Target, a DUF4142 domain-containing protein from Sphingobacteriaceae: MKKLIILITLISVAVLNNARAQSANTDTATLHFITHASISNLHEIASGKLASQKAARADVKAYGQRMVTDHTKAQTQLMQLAKAKGYQVPSQATTPPVNDPMLSKASGKDFDRMYVHMMAPSHRQAVILFQDYAIKGKDSAVKAFVQQTLPILKQHLAAIMALDAQIKDVAK

Starting binder, a nanobody (VHH): QLQLVESGGGLVQAGGSLRLSCTASGSVDLFGWFRQGPGKEREFVAVIEVELGSIYYVDSVKGRFTISRDNAKNTLYLQMNSLKSEDTAVYYCAAKRFTIDRYSYWGKGTRVTVSS

This is the structural model for those sequences.
């Protein structure tokens, strides 16, 4: 009697856990969001570390340091959420990237201008990704993460647009 | 797979002009020019952020080089005026797309030789 009840209970828990993993893997929209948000975070962390070391301007260096801090926090939260919900994020989306030669080979003010020109479109696309999930996404825990993180991404975008306005060249 | 094809390189005397072009096989977010002179590392020349239209140039080319684009043809131009012998290099078109991937794409290069 007790051994049979224990066996039935263990089988039921295994079936429920397998069903959660299968459900999370078939939610392709949420897995797509987590995958691309993870890739974005890792690139922002890597380039932010490079800016904290190489940037010539103090404000660009400080922006890079903020990218490391804020995106490391966001990445930690996103990966904890993905694990808890059973999302199977591809290993290439969780691997630290190699720094872009456009940026890593630049120095002085050329580094600053290249970094800012990269951060503007990268954050604009991140805001679009998060806004689209906020509207169309179906996982409530992931939507809560989006709602908490999206205002921070908008602040990052506003700050980088202000830096861009200070350092870009005039087309004429 | 995004492809970039440069053209317009050649031999020119110092003080002369050339116009380089680069055609991308699709839309891009960053578009720019790099160059590699004899025995030197590849260096940045000019870049445009396509959405905002923000441009910057390396200091050594400011006032002499002008970057521009034709969005309908996915084509980037580099007008090079008042050319100097130190501008001799292979010129590479480069691009990035943030909506699709995070990789940098490079053309095969076009050679510019400035004779004194």
């Amino acid at each position: 009697m007790k051994k049979l009840i224990i066996l039935i209970t263990l089988i039921s828990v295994a079936v429920l856990n397998n069903a959660r993993a299968q459900s999370a893997n078939t939610d392709t929209a949420t897995l797509h969001f987590i995958t691309h948000a993870s890739i974005s975070n890792l690139h922002e962390i890597a380039s932010g570390k490079l800016a904290s070391q190489k940037a010539a301007r103090a404000d660009v260096k400080a922006y890079g340091q903020r990218m490391v801090t804020d995106h490391t926090k966001a990445q930690t939260q996103l990966m904890q959420l993905a694990k808890a919900k059973g999302y199977q994020v591809p290993s290439q989306a969780t691997t630290p990237p190699v720094n872009d030669p456009m940026l890593s080979k630049a120095s002085g003010k050329d580094f600053d201008r290249m970094y800012v020109h990269m951060m503007a479109p990268s954050h604009r696309q991140a805001v679009i990704l998060f806004q689209d999930y906020a509207i169309k996404g179906k996982d409530s825990a992931v939507k809560a993460f989006v709602q908490q993180t999206l205002p921070i991404l908008k602040q990052h975008l506003a700050a980088i647009m202000a830096l861009d306005a200070q350092i870009k060249d005039v087309a004429k | 797979q995004l492809q970039l094809v440069e053209s317009g390189g050649g031999l020119v005397q110092a003080g002369g002009s050339l116009r380089l072009s680069c055609t991308a096989s699709g839309s891009v977010d960053l578009f720019g020019w790099f160059r590699q002179g004899p025995g030197k590392e590849r260096e940045f020349v000019a870049v445009i952020e396509v959405e905002l239209g923000s441009i910057y140039y390396v200091d050594s080319v400011k006032g002499r080089f002008t970057i521009s684009r034709d969005n309908a043809k996915n084509t980037l131009y580099l007008q090079m005026n008042s050319l100097k012998s130190e501008d001799t290099a292979v010129y590479y078109c480069a691009a990035k797309r943030f909506t699709i991937d995070r990789y940098s794409y490079w053309g095969k290069g076009t050679r510019v030789t400035v004779s004194s």

The site is mostly helical. The target's Met102, Met114, His117, Met118 and Pro121 form a largely nonpolar patch, bordered by charged and polar residues that include Asp100, Lys109, Asp110, Arg113, Arg124 and Gln125. Numbering is sequential along each chain and follows no antibody scheme.

All structures and outcomes here are computed predictions, with nothing measured in a lab. Each design is compared with the baseline, the best binder up to that point, and a substitution is carried forward only where stated.

## Design 1: Phe98→Tyr

With Phe98→Tyr in place, the target is predicted to be engaged far worse than by the starting binder. The binder's Phe98 lies against target Met118, Pro121, Ser122 and Gln125, whereas the tyrosine variant has no reliable pose. The only addition is a hydroxyl, so the ring tip may lack the room or the hydrogen-bond partner it would need.

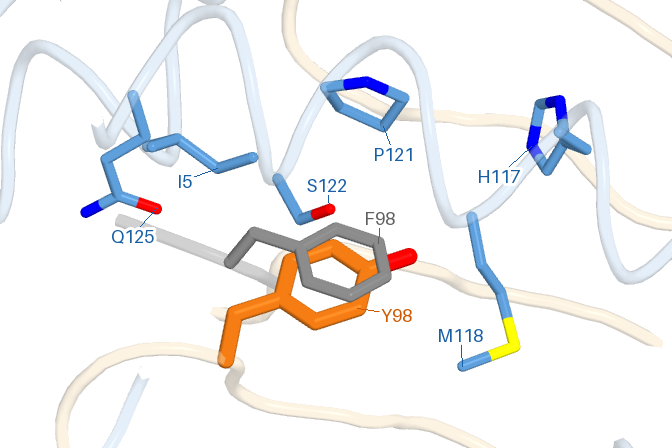
Phe98→Tyr, with the old side chain gray, the new one orange, and target residues including Met118, Pro121, Ser122 and Gln125 blue. These views use one predicted model apiece and draw its polar contacts as dashes; a bond that most other predictions lack is treated as absent in the text.

## Design 2: Lys96→Tyr

For Lys96→Tyr, predicted binding is much lower. The binder's Lys96 forms a salt bridge with target Asp100 and rests against Met102 and Met118. The variant cannot be placed with confidence, plausibly because tyrosine removes the charge pair and puts a rigid ring where a flexible chain fits.

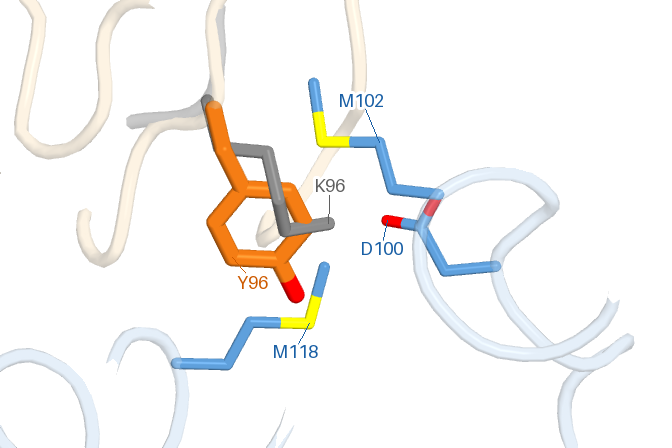
Lys96→Tyr overlaid on the baseline pose, with target Asp100, Met102 and Met118.

## Design 3: Ile100→Val

In the Ile100→Val variant, the modelled interaction is greatly weakened. Both side chains only graze target His36. Elsewhere, a backbone hydrogen bond from binder Ser54 to target His117 disappears, but the local contacts do not explain so large an effect.

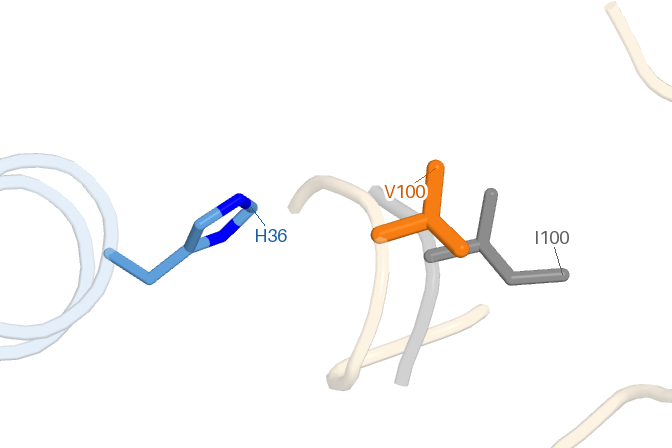
Ile100→Val beside target His36.

## Design 4: Tyr56→Gln

If the binder carries Tyr56→Gln, it is expected to bind far less strongly. Its Tyr56 hydrogen-bonds to the backbone of target Asp110 and lies against Asp110, Arg113 and His117. With glutamine, no dependable pose emerges. An amide can still form hydrogen bonds, so the missing aromatic surface is a likely cause.

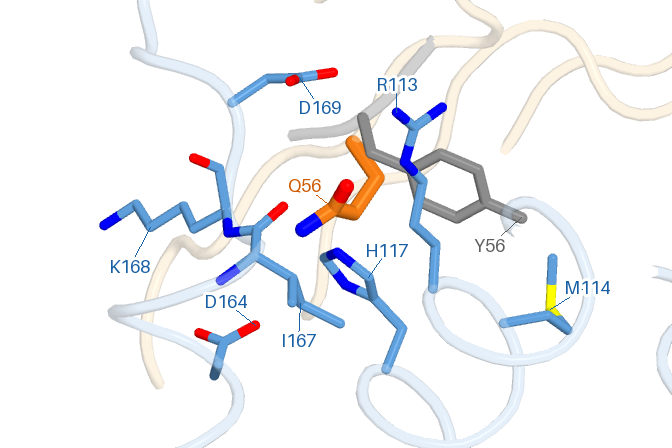
Tyr56→Gln among target residues including Arg113, Met114, His117 and Asp169.

## Design 5: Ser104→Thr

Consider Ser104→Thr, which improves predicted binding. Threonine keeps serine's hydrogen bond to target Asp100. Elsewhere, binder Asp29 and Leu52 gain contact with target Pro121 and Met161 respectively, while binder Lys96 loses its packing against target Met102 and Met118.

Threonine's extra methyl group restricts how the side chain turns and may help hold the hydroxyl in place, though the gain could also come from the wider rearrangement. This design becomes the baseline.

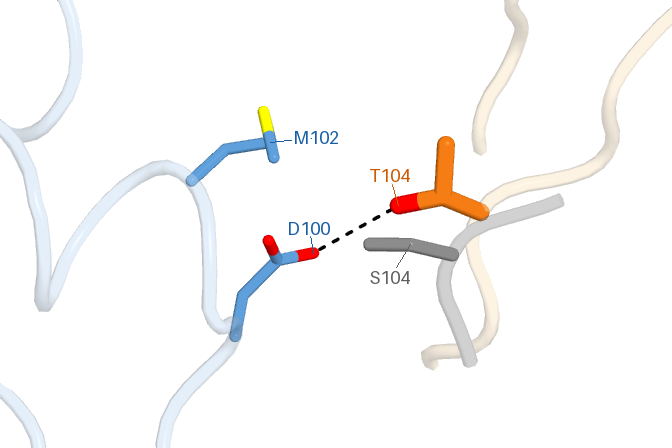
Ser104→Thr with target Asp100 and Met102.

## Design 6: Tyr56→Trp

With Tyr56→Trp in place, the binder is predicted to fall far short of the baseline. There, Tyr56 meets target Arg113, Met114, His117 and Asp169, and tryptophan keeps all but Asp169. Binder Lys96 regains its methionine contacts, but binder Asp29 and Leu30 leave target Pro121, and binder Leu52 leaves target Met161.

The larger ring may shift how the nanobody sits. Taken with the glutamine result, this suggests a need for a ring of about tyrosine's size.

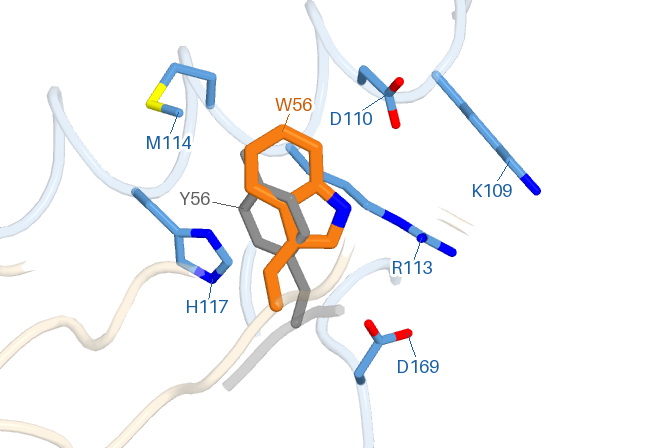
Tyr56→Trp with target residues including Arg113, Met114, His117 and Asp169.

## Design 7: Leu30→Phe

With Leu30→Phe, computed engagement of the target is much poorer than the baseline's. The binder's Leu30 sits against target His117, Met118 and Pro121, and the variant's placement is uncertain. Both side chains are hydrophobic, so the problem is probably the size or flat shape of the ring.

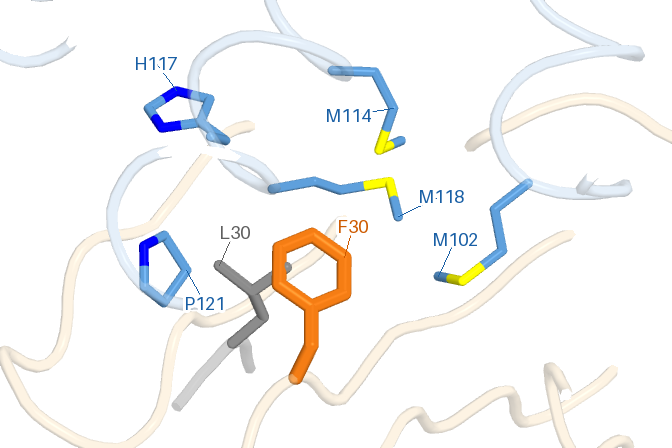
Leu30→Phe facing target Met102, Met114, His117, Met118 and Pro121.

## Design 8: Ser54→Glu

For Ser54→Glu, modelled binding drops sharply. In the baseline, binder Ser54 hydrogen-bonds to target Asp164 and touches Lys168. The variant yields no trustworthy pose. Glutamate is longer, cannot donate that hydrogen bond, and would bring negative charge toward Asp164, any of which could contribute.

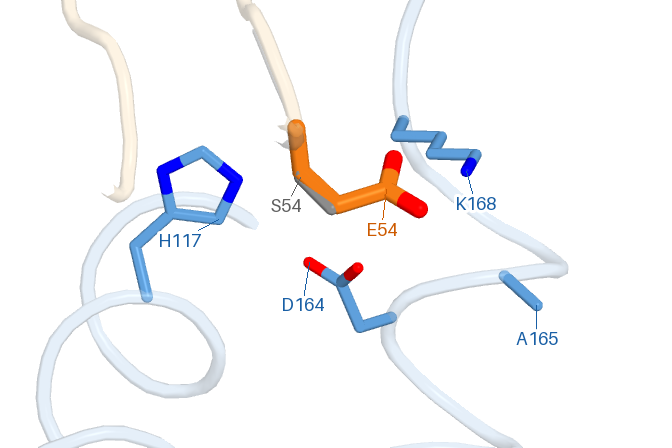
Ser54→Glu overlaid on the baseline pose, near target His117, Asp164 and Lys168.

## Design 9: Leu52→Tyr

In the Leu52→Tyr variant, the predicted interaction is much weaker. The binder's Leu52 touches target Met161, and tyrosine keeps that contact while reaching Arg124. Binder Ser54 and Lys96 also gain packing, against target His117 and Met118 respectively.

However, binder Leu30 comes away from target Met118 and Pro121, and binder Asp29 also loses Pro121. Accommodating the ring seems to cost more at the nonpolar patch than the new contacts return.

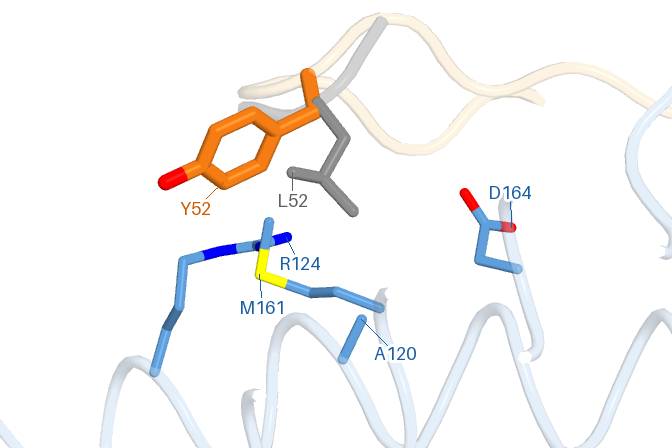
Leu52→Tyr with target Ala120, Arg124, Met161 and Asp164.

## Design 10: Ser54→Asp

If Ser54→Asp is introduced, the binder is expected to hold the target far less strongly. The serine hydroxyl that bonds to target Asp164 gives way to a carboxylate, and the complex can no longer be modelled confidently. A shorter acid than glutamate thus brings no rescue, consistent with charge repulsion or loss of the hydrogen-bond donor.

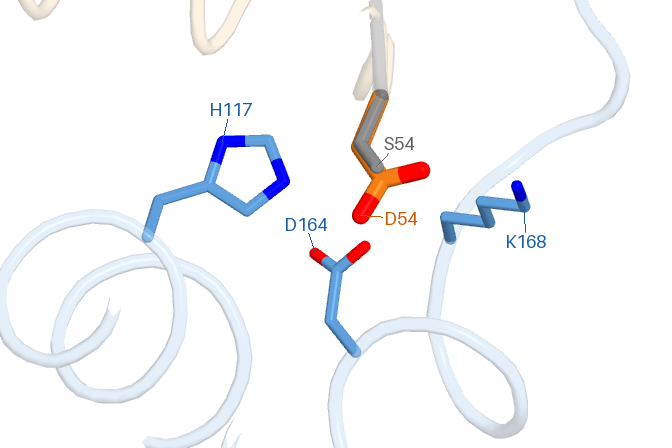
Ser54→Asp overlaid on the baseline pose, with target His117, Asp164 and Lys168.

## Design 11: Ser54→Tyr

Consider Ser54→Tyr, which greatly worsens predicted binding. Tyrosine is neutral and has a hydroxyl, yet no reliable pose shows it taking over serine's contacts with target Asp164 and Lys168. Charge alone therefore cannot explain this position. All three replacements are larger than serine, which points to limited space.

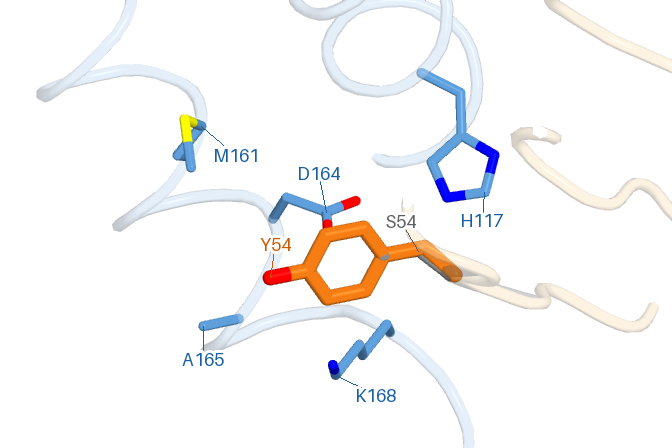
Ser54→Tyr overlaid on the baseline pose, near target His117, Met161, Asp164 and Lys168.

## Design 12: Arg102→Asn

With Arg102→Asn in place, the binder is predicted to outbind the baseline. Its Arg102 leans on target His43, whereas asparagine hydrogen-bonds to the backbone of target Ile39 and touches Pro97. A short neutral amide may suit this spot better than a long cation with no salt bridge to the target.

Other contacts move too. Binder Asp29 shifts from target Pro121 to Gln125, and binder Leu52 from target Met161 to Arg124. Binder Val47 gains target Met114, while binder Leu30 loses Pro121. The substitution joins Ser104→Thr in the baseline.

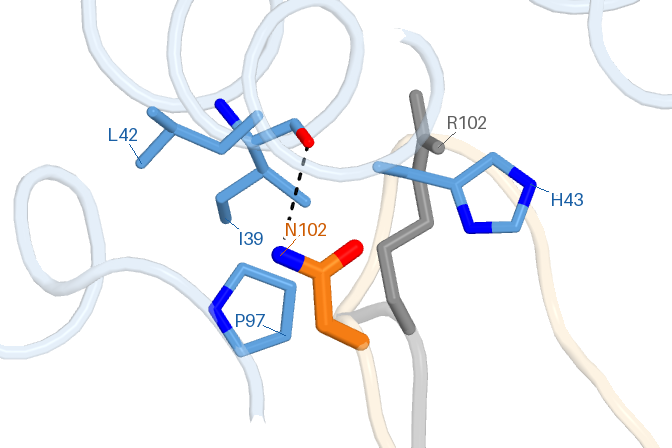
Arg102→Asn, with the previous binder overlaid on the new pose, beside target Ile39, Leu42, His43 and Pro97.

## Design 13: Leu52→Asp

With Leu52→Asp, the modelled binder engages the target better than the baseline does. Its Leu52 now rests against target Arg124, and aspartate turns that contact into a salt bridge. Binder Glu49 gains a hydrogen bond and packing with target His117, and binder Val58 reaches target Asp110. Binder Ser54 loses a hydrogen bond to target Lys168, and binder Lys96 loses contact with target Met118.

Complementary charge appears to suit Arg124 better than bulk, although tyrosine was tried on an earlier baseline. Leu52→Asp is carried forward.

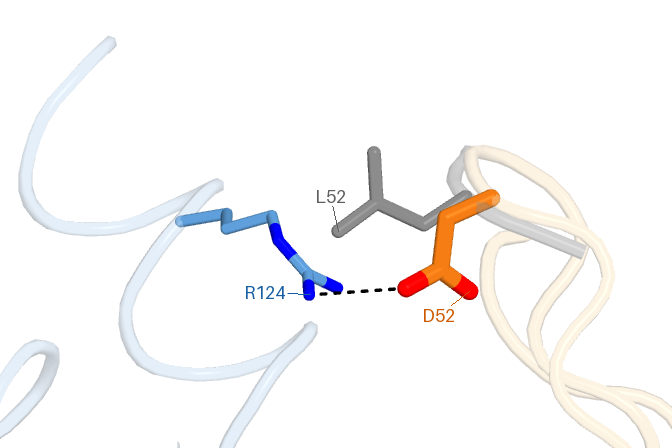
Leu52→Asp beside target Arg124.

## Design 14: Asp101→Ile

For Asp101→Ile, computed binding is far lower. The binder's Asp101 only brushes target Ile39, yet the variant has no convincing pose. That faint contact does not explain the loss, though aspartate may help shape the binder's loop or keep it solvated.

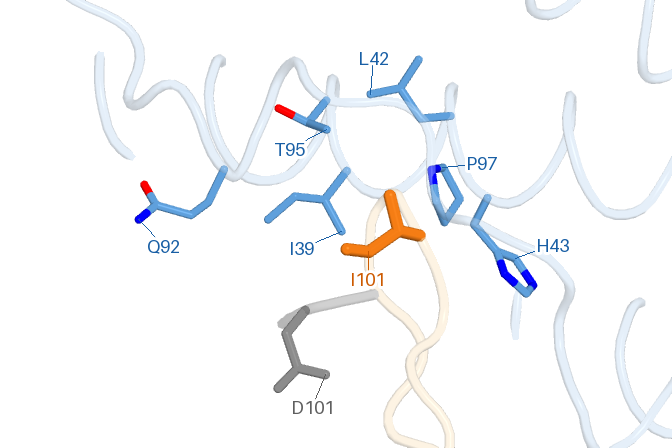
Asp101→Ile overlaid on the baseline pose, near target Ile39, Leu42, His43 and Pro97.

## Design 15: Ile100→Tyr

In the Ile100→Tyr variant, the interaction is predicted to weaken severely. The binder's Ile100 makes only glancing contact with target His36 and Ile39, and tyrosine leaves the pose unresolved. Since both a smaller and a larger replacement fare badly, isoleucine's shape may matter to the loop itself.

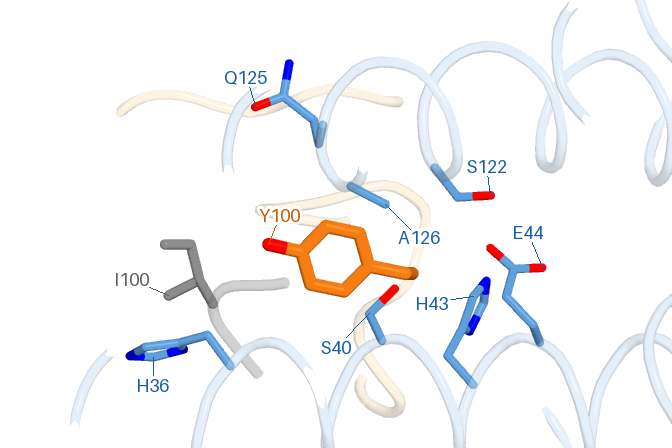
Ile100→Tyr overlaid on the baseline pose, near target His36, Ser40, His43 and Gln125.

## Design 16: Thr104→Ile

If the binder takes Thr104→Ile, it is expected to bind much less strongly. Isoleucine preserves threonine's packing against target Pro101 and Met102 but cannot hydrogen-bond to Asp100. Binder Leu30 and Ala94 also lose target Met102, and binder Val58 loses target Asp110. New packing of binder Tyr56 and Lys96 against target His117 and Met118 does not compensate.

Serine and threonine both make the bond to Asp100, so the hydroxyl is probably the key feature, with branching useful only alongside it.

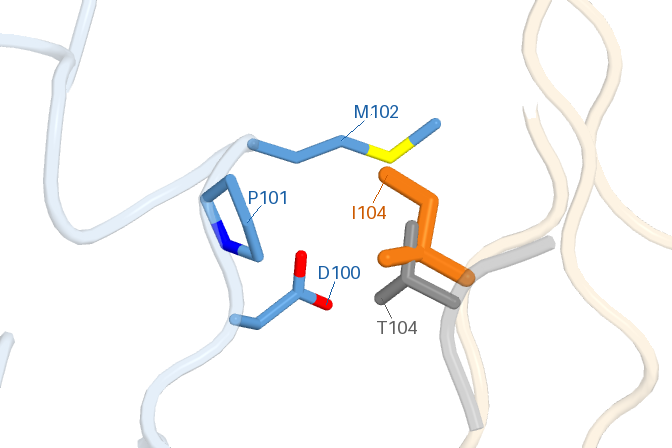
Thr104→Ile with target Asp100, Pro101 and Met102.

## Design 17: Leu30→Ser

Consider Leu30→Ser, which sharply reduces modelled binding. In this baseline, binder Leu30 lies against target Met102 and Met118. The variant cannot be positioned reliably, and a small polar side chain would probably leave those methionines poorly covered. Together with phenylalanine, this suggests that both size and nonpolar character matter.

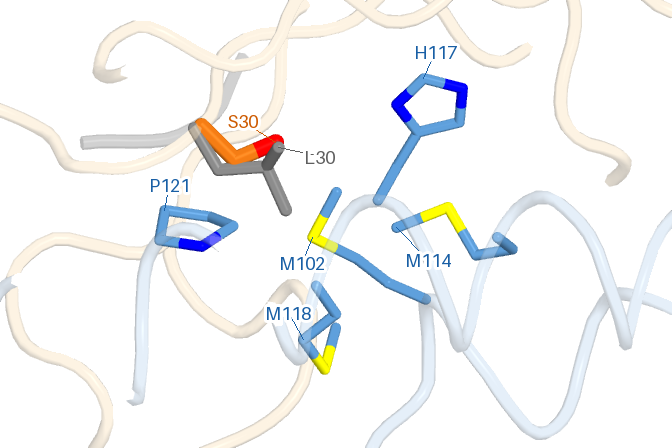
Leu30→Ser overlaid on the baseline pose, with target Met102, Met114, His117, Met118 and Pro121.

## Design 18: Asp29→Leu

With Asp29→Leu in place, the binder is predicted to underperform the baseline by a wide margin. Either side chain touches target Gln125, so the direct contact explains little. Binder Leu30, Phe34 and Lys96 gain target His117, Met114 and Met118 respectively, but binder Leu30 and Ala94 lose target Met102, and binder Val58 loses target Asp110. The same losses accompany Thr104→Ile and may mark a less favorable seating.

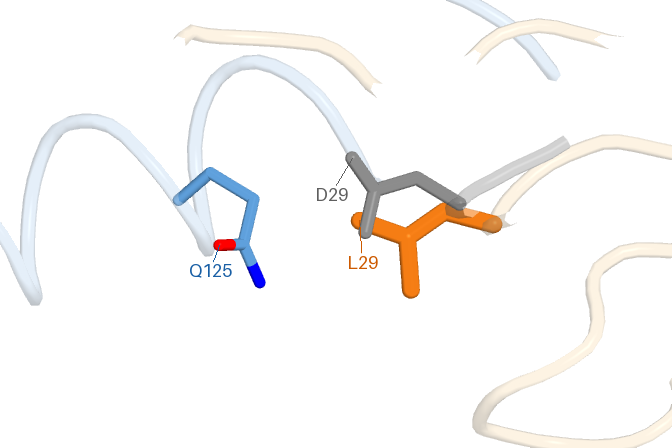
Asp29→Leu beside target Gln125.

## The best design

The best design combines Leu52→Asp/Arg102→Asn/Ser104→Thr. It is predicted to bind far better than the starting nanobody, and its interface is modelled with confidence.

Final sequence: QLQLVESGGGLVQAGGSLRLSCTASGSVDLFGWFRQGPGKEREFVAVIEVEDGSIYYVDSVKGRFTISRDNAKNTLYLQMNSLKSEDTAVYYCAAKRFTIDNYTYWGKGTRVTVSS

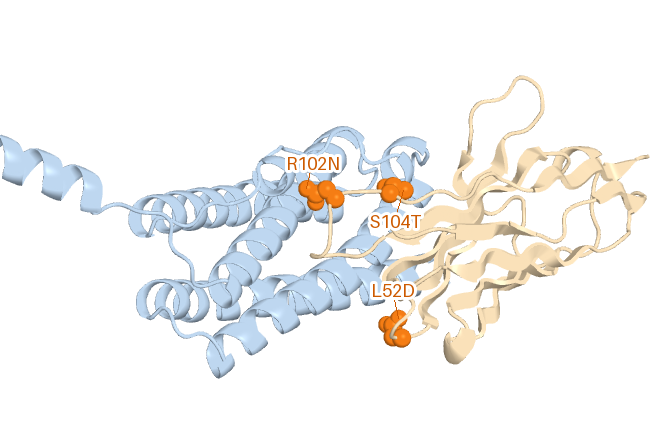
The final complex, with the target pale blue, the binder pale orange, and the substituted Asp52, Asn102 and Thr104 side chains as orange spheres.

## What this target wants

The predictions favor closely fitted nonpolar side chains over the target's methionine-rich patch. Binder Leu30 covers target Met102 and Met118, and binder Phe98 covers Met118 and Pro121, while binder Tyr56 lies against neighboring target Asp110 and Arg113. Binder Phe34, Phe44 and Val47 add packing but are untested.

Around the patch, the predictions favor matched polar partners: lysine at binder position 96 and threonine at 104 for target Asp100, aspartate at binder position 52 for target Arg124, and a compact asparagine at binder position 102 near target Pro97.

They argue against enlarging binder positions 30, 54, 56 or 98, putting smaller polar residues at 30 or 56, placing tyrosine at 52 or 96, and removing the hydroxyl at 104. They also favor keeping binder Asp29, Ile100 and Asp101, where every replacement tried is costly despite limited contact with the target.